The starting design is a 66-residue helical minibinder set against a PilZ domain-containing protein from Candidatus Firestonebacteria.

Target: MFEKRRNSRVNTIVKVDIFNYFSGKFIANGYITDVSYGGMRVESNKHFGDEDDILLKFVLNNGQYFENIKGRIVRTGKESFTYFYAIKFIDVSLRDKIRLWFYSKKMAKSDLN

Starting design: PSAEEIAENPDLMLAYLRDYDSEEAKKLFGLEQFSPEQRAKRKAELEAMSDEELRRMIEEGRAAQQ

Predicted structure:
């Protein structure tokens, strides 16, 4: 609660669309609660399996668009009536990795100032 | 060099990306990825790019934060 007010710029709710990696079919939407150059944390009202390879499509709060980001669910849990998923990026182009790197470093520097 | 210095100097970032086996590059870009396959793929991707192409990509990523 207090953390949200002090760090709200980084915690802006960002929509993510999740697809099955092999079929390409839509699984769920959710919202990103945290994102870094190596992965993200997502909450969704839909339960889906861990360790499944997925594709991610999202727009960060600075307007940067990402699609076809391959992820792997490495941890799951339940939070009231929603589920959370810790997702590791596993097939990210160099360009996308660099964009995420700068995004994550800028956000980390601005958290306290 | 710090992450701030690298972020301000694309040539420095390029140098660390080319030296992706160094301890400094591993820390900066999370190259401690746990899969040798993922590391080999990134290495091949970097080797397929000229320095000019990589520098341009770095600058685009940096500028996108404006």
């Amino acid at each position: 609660m207090f953390e949200k007010r002090r760090n709200s710029r980084v915690n802006t709710i960002v929509k993510v669309d999740i697809f099955n990696y092999f079929s390409g079919k839509f699984i769920a939407n959710g919202y990103i609660t945290d994102v870094s150059y190596g992965g993200m944390r997502v909450e969704s009202n839909k339960h889906f399996g861990d360790e499944d390879d997925i594709l991610l499509k999202f727009v960060l709060n600075n307007g940067q668009y990402f699609e076809n980001i391959k992820g792997r669910i490495v941890r799951t849990g339940k939070e009231s009536f929603t589920y959370f998923y810790a997702i590791k990026f596993i097939d990210v182009s160099l360009r996308d990795k660099i964009r995420l790197w700068f995004y994550s470093k800028k956000m980390a520097k601005s958290d306290l100032n | 060099p710090s992450a701030e210095e690298i972020a301000e100097n694309p040539d420095l970032m390029l140098a660390y990306l080319r030296d992706y086996d160094s301890e400094e590059a591993k820390k900066l870009f999370g190259l401690e990825q746990f899969s040798p396959e993922q590391r080999a793929k990134r290495k091949a991707e970097l080797e397929a790019m000229s320095d000019e192409e990589l520098r341009r990509m770095i600058e685009e990523g940096r500028a996108a934060q404006q």

The binder's first three helices gather around the target's Trp101. Its fourth meets target residues Ile90 to Leu94, and its fifth lies along the target helix bearing Ile98 and Phe102. The structures and binding effects described here, however plausible, are computed rather than measured. Each design is made from, and compared with, the best one so far, called the template.

## Design 1: positions 6 and 34

Introduced together, isoleucine 6 to valine and phenylalanine 34 to tyrosine produce a predicted gain in binding. Val6, in the first helix, packs against the target's Trp101 as isoleucine did. In a binder loop, Phe34 had no stable contact, whereas Tyr34, with its added hydroxyl, hydrogen-bonds to the target's Lys97. The binder's Gln38 loses its bond to the target's Ile90 backbone. Neither substitution can be credited alone, and both enter the template.

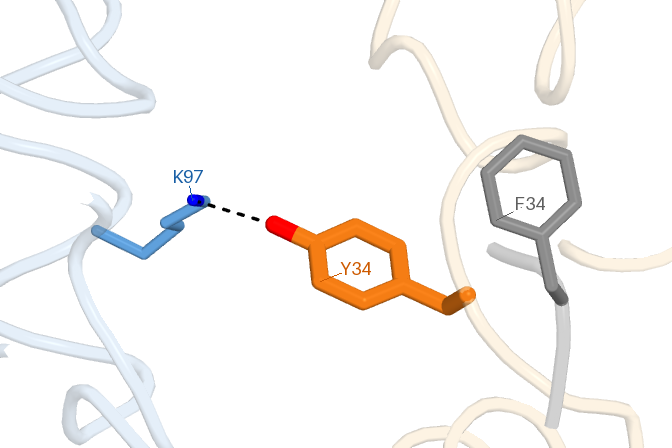
Phenylalanine 34 to tyrosine near Lys97, with the old binder laid onto the new pose; the old side chain is gray, the new one orange and target residues blue. In every panel, a dashed line is a polar contact in that particular model; the text follows the consensus of the predictions, so the two can differ.

## Design 2: position 62

If arginine 62 is changed to glutamine, predicted binding is comparable. Both side chains rest on the target's Phe102 from the fifth helix, so the positive charge seems dispensable. The template keeps arginine.

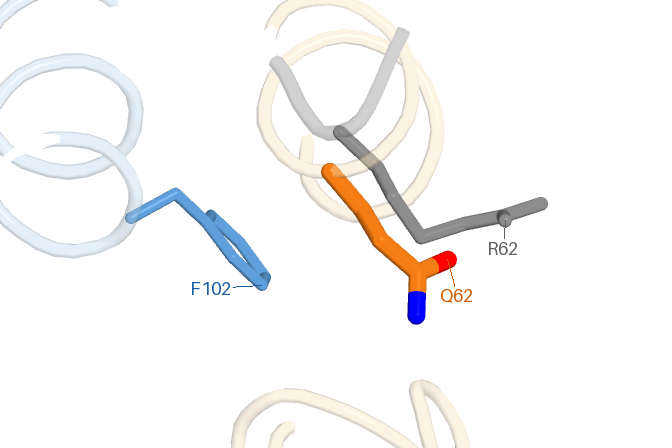
Arginine 62 to glutamine beside the target's Phe102.

## Design 3: position 58

The isoleucine 58 to glutamine variant is predicted to bind far less strongly than the template. Ile58, in the fifth helix, packs against the target's Phe102, while glutamine only grazes that ring and Ile98. A polar amide is probably a poor replacement for branched hydrocarbon on this oily surface.

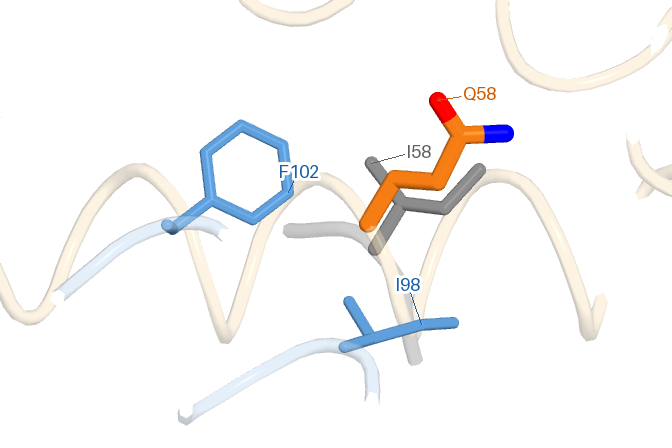
Isoleucine 58 to glutamine near the target's Ile98 and Phe102.

## Design 4: position 61

For glycine 61 to lysine, predicted affinity is severely compromised. Gly61, in the fifth helix, lightly brushes the target's Ile98, Arg99 and Phe102. The variant cannot be placed reliably, so its contacts are unknown, but a long, charged side chain may not fit here.

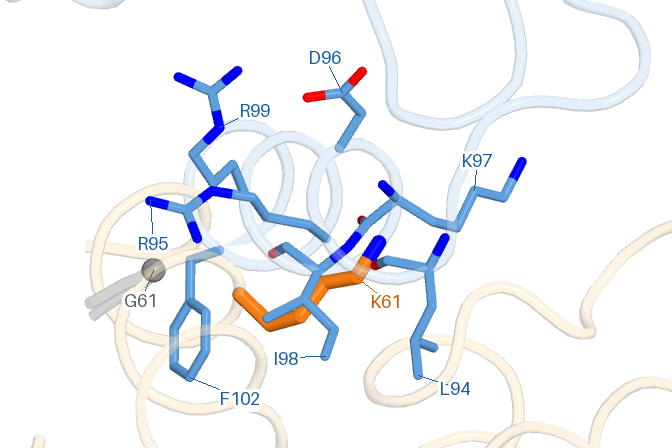
Glycine 61 to lysine, laid onto the earlier pose, near the target's Ile98, Arg99 and Phe102.

## Design 5: position 46

Introduced into the template, leucine 46 to tyrosine produces a large predicted loss in binding. Both residues touch the target's Leu94 from the fourth helix, but the binder's Arg42 stops packing there. The bulky ring may disturb the fit around Leu94.

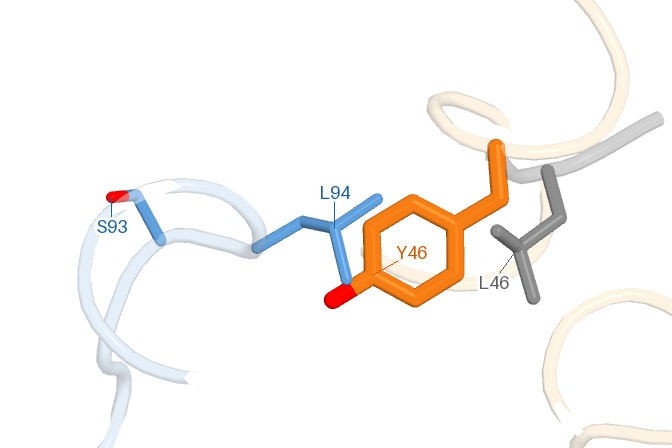
Leucine 46 to tyrosine beside the target's Ser93 and Leu94.

## Design 6: position 46

If leucine 46 becomes aspartate, binding is expected to be much poorer. Again the contact with the target's Leu94 survives while that of the binder's Arg42 disappears. Aspartate puts a charge against hydrocarbon; together with the tyrosine result, this suggests that both shape and nonpolar character matter.

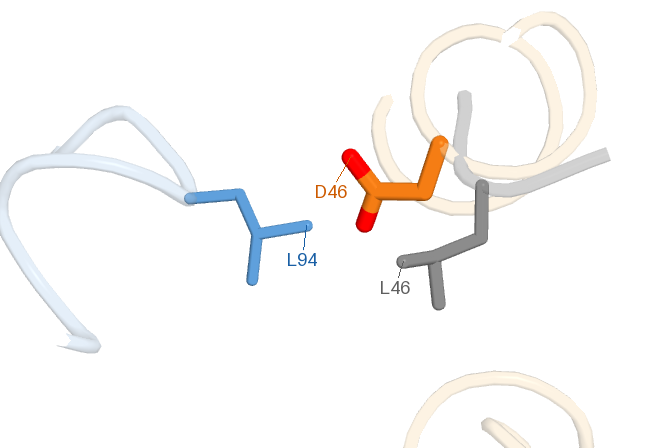
Leucine 46 to aspartate beside the target's Leu94.

## Design 7: position 65

The glutamine 65 to asparagine variant is predicted to bind more strongly than the template. Near the end of the fifth helix, Gln65 hydrogen-bonds to the target's Asn62 and Arg99 backbone, bonds through its own backbone to Lys106, and packs against Phe102 and Tyr103. Asparagine keeps all of this and adds a hydrogen bond to the target's Gln64. The shorter amide seems better placed, and Asn65 is carried forward.

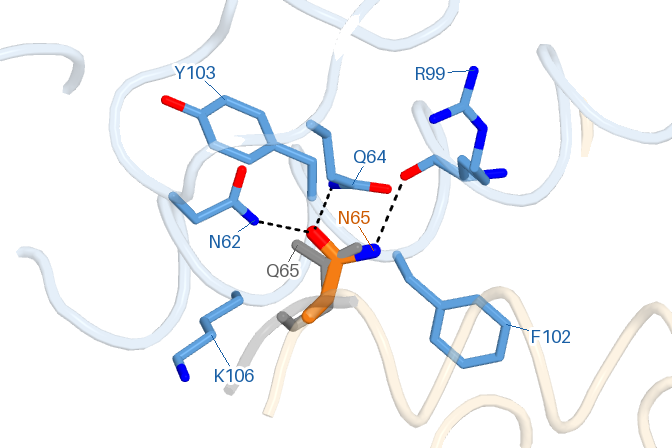
Glutamine 65 to asparagine among the target's Asn62, Gln64, Arg99, Phe102, Tyr103 and Lys106.

## Design 8: position 61

With glycine 61 to leucine, predicted affinity drops sharply. Leucine packs against the target's Arg95, Ile98, Arg99 and Phe102, far more than glycine did. Yet contacts rearrange elsewhere, with the binder's Gln33 and Tyr34 losing hydrogen bonds to the target's Lys88 and Lys97. Leucine may act as a wedge that shifts the binder.

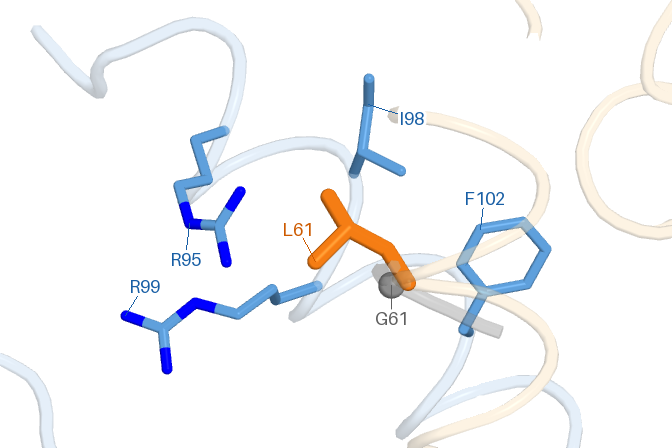
Glycine 61 to leucine against the target's Arg95, Ile98, Arg99 and Phe102.

## Design 9: positions 6 and 38

Introduced together, valine 6 to proline and glutamine 38 to leucine produce a predicted loss in binding. Proline, which can distort a helix, retains little of valine's packing on the target's Trp101. In the fourth helix, Gln38 only skimmed the target's Ile90, while Leu38 sets a nonpolar group against the charged Asp91. Either substitution could be responsible.

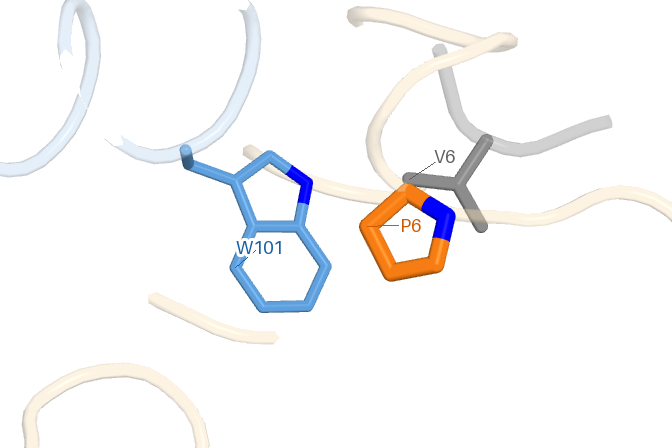
Valine 6 to proline beside the target's Trp101.

## Design 10: position 61

If glycine 61 is replaced by methionine, binding is expected to be much poorer. Methionine reaches the same target residues as leucine, while the binder's Met13 loses the target's Ile98 and its Arg42 slips off Leu94. Even a flexible side chain appears too large at this length.

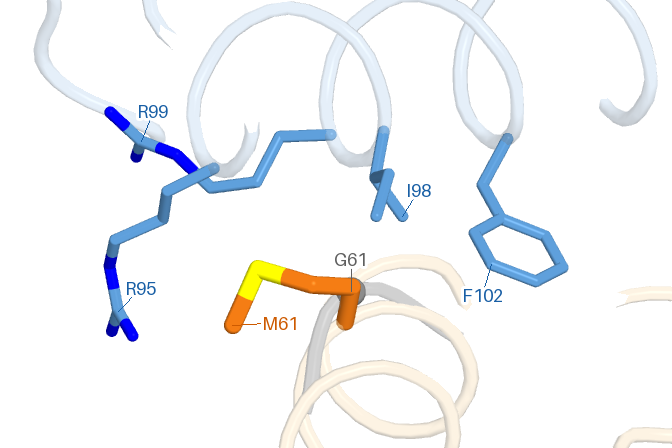
Glycine 61 to methionine against the target's Arg95, Ile98, Arg99 and Phe102.

## Design 11: position 61

The glycine 61 to alanine variant is predicted to bind more strongly than the template. Its methyl group packs against the target's Ile98, Arg99 and Phe102, which glycine scarcely reached. It probably fills a gap too small for the longer side chains, and alanine also favors helix formation. The gain comes even though the binder's Tyr34 loses its hydrogen bond to the target's Lys97. Ala61 joins the template.

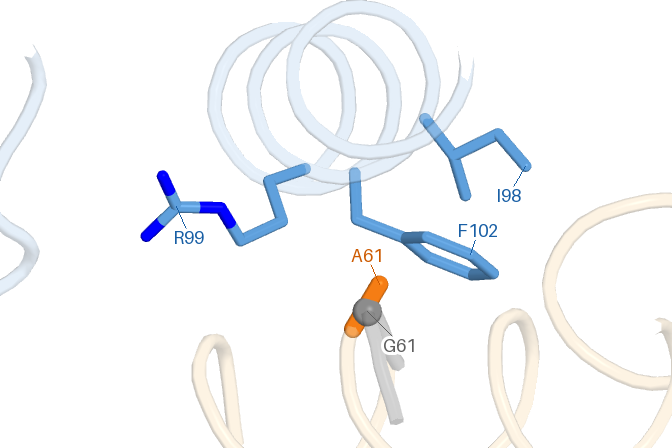
Glycine 61 to alanine against the target's Ile98, Arg99 and Phe102.

## Design 12: position 65

For asparagine 65 to tryptophan, predicted affinity is reduced. The ring packs broadly against the target's Asn62, Phe102, Tyr103, Lys106 and Met107, but all of asparagine's hydrogen bonds vanish. Added surface apparently cannot repay that loss.

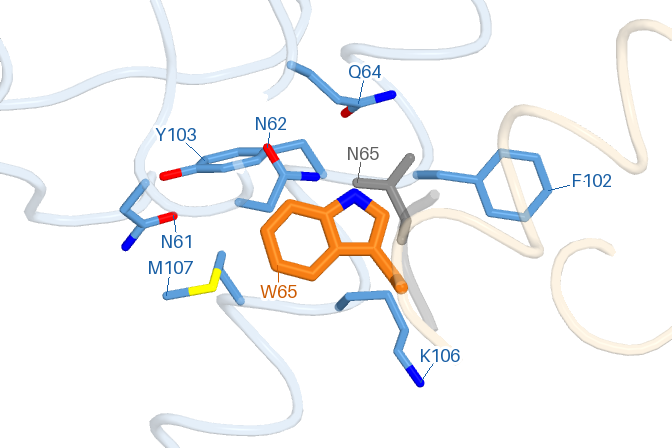
Asparagine 65 to tryptophan among the target's Asn62, Phe102, Tyr103, Lys106 and Met107.

## Design 13: position 29

Introduced into the template, phenylalanine 29 to asparagine produces a large predicted loss in binding. Phe29, in the third helix, packs against the target's Trp101; asparagine leaves that ring and makes only glancing contact with Leu94. The backbone of the binder's Leu28 also loses its hydrogen bond to Trp101. The aromatic side chain likely anchors this region.

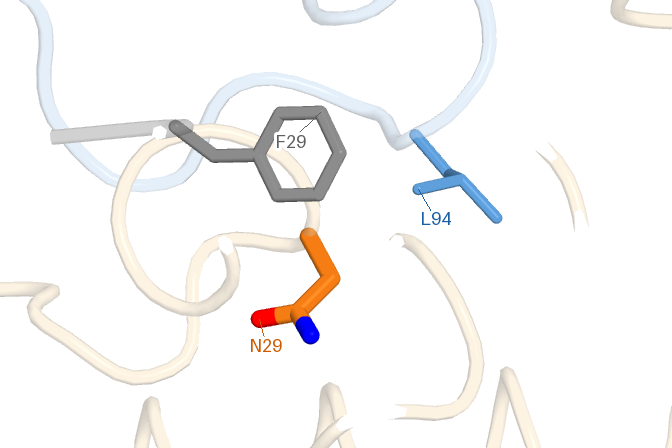
Phenylalanine 29 to asparagine near the target's Leu94, with the old binder laid onto the new pose.

## Design 14: position 62

If arginine 62 is changed to methionine, binding is expected to be poorer. Packing on the target's Phe102 persists, although the binder's Glu45 loses its bond to the target's Leu94 backbone. The local contacts do not explain the result. Since glutamine was tolerated in an earlier template, a polar tip may be preferred.

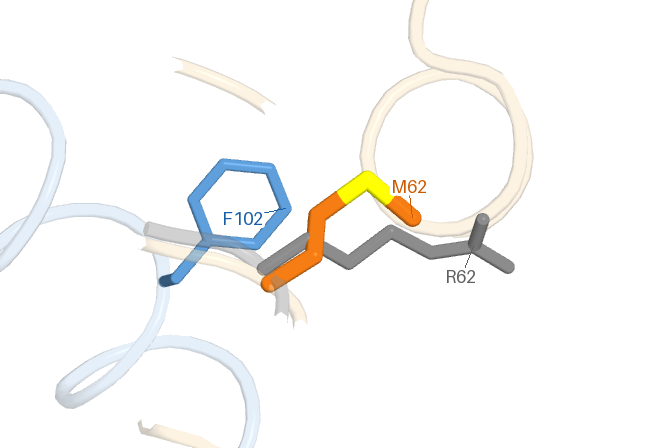
Arginine 62 to methionine beside the target's Phe102.

## Design 15: position 61

The alanine 61 to lysine variant is predicted to bind far less strongly than the template. Alanine sat against the target's Ile98, Arg99 and Phe102, but lysine again yields no trustworthy placement. Crowding is the likely cause, perhaps worsened by repulsion from Arg99.

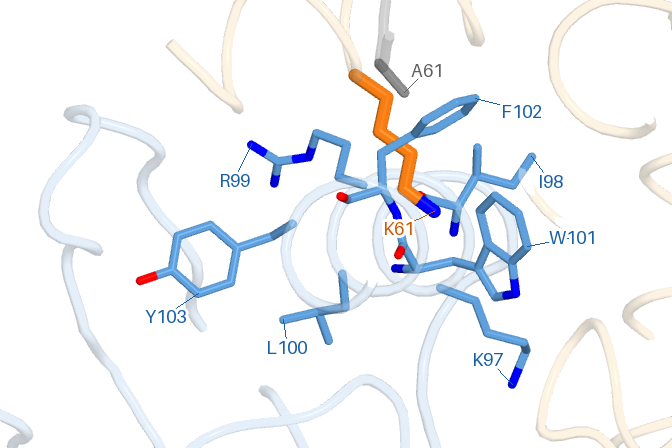
Alanine 61 to lysine, laid onto the earlier pose, near the target's Ile98, Arg99 and Phe102.

## Design 16: position 34

With tyrosine 34 to isoleucine, predicted affinity falls. In this template, Tyr34 packs against the target's Phe89, Ile90, Val92 and Lys97. Isoleucine holds no lasting contact, and the neighboring Gln33 loses its grip on the target's Gly38 and Lys88. The binder loop seems to need tyrosine's reach.

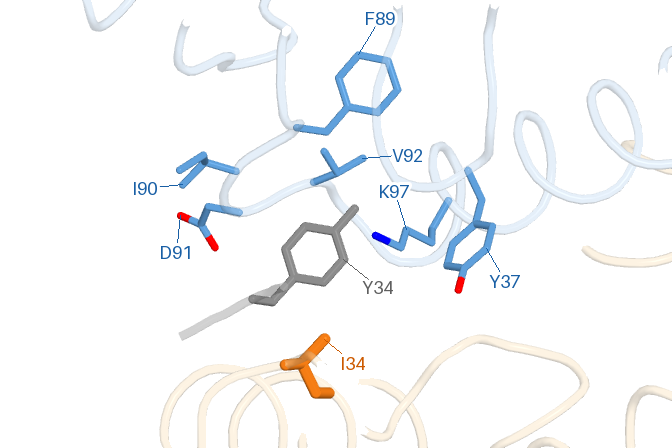
Tyrosine 34 to isoleucine near the target's Phe89, Ile90, Val92 and Lys97.

## What the target asks of a binder

Design 11 is the best overall, carrying Val6, Tyr34, Ala61 and Asn65. Its interface is modelled with confidence, and it is predicted to bind far better than the starting design.

Final design: PSAEEVAENPDLMLAYLRDYDSEEAKKLFGLEQYSPEQRAKRKAELEAMSDEELRRMIEEARAANQ

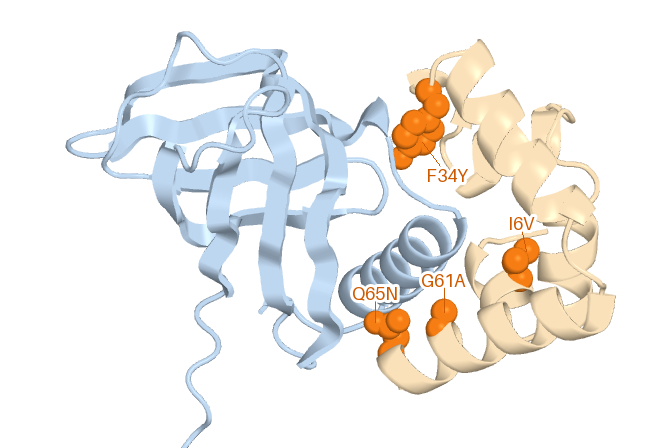
The whole final complex, with the target pale blue, the binder pale orange and side chains that differ from the start as orange spheres.

The predictions favor closely fitted nonpolar cover for the target's Leu94, Ile98, Trp101 and Phe102. On the binder, that means leucine at 46, an aromatic ring at 29, branched hydrocarbon at 58 and just a methyl group at 61, supported by Val6, Ala7, Met13 and Met57.

Around this core, they favor a short amide at binder position 65 to bond with the target's Asn62, Gln64 and Arg99 backbone, and arginine or glutamine at 62. Tyrosine at 34 is preferred to isoleucine, though it beat phenylalanine only alongside Val6. The binder's Arg42 and Glu4 form modelled salt bridges with the target's Asp91 and Lys109, but neither was tested by substitution.

The predictions argue against polar replacements at binder positions 29, 46 and 58, bulky rings at 46 and 65, methionine at 62, and Pro6 combined with Leu38. Above all, they disfavor long side chains at 61, where fit appears to matter more than the amount of contact.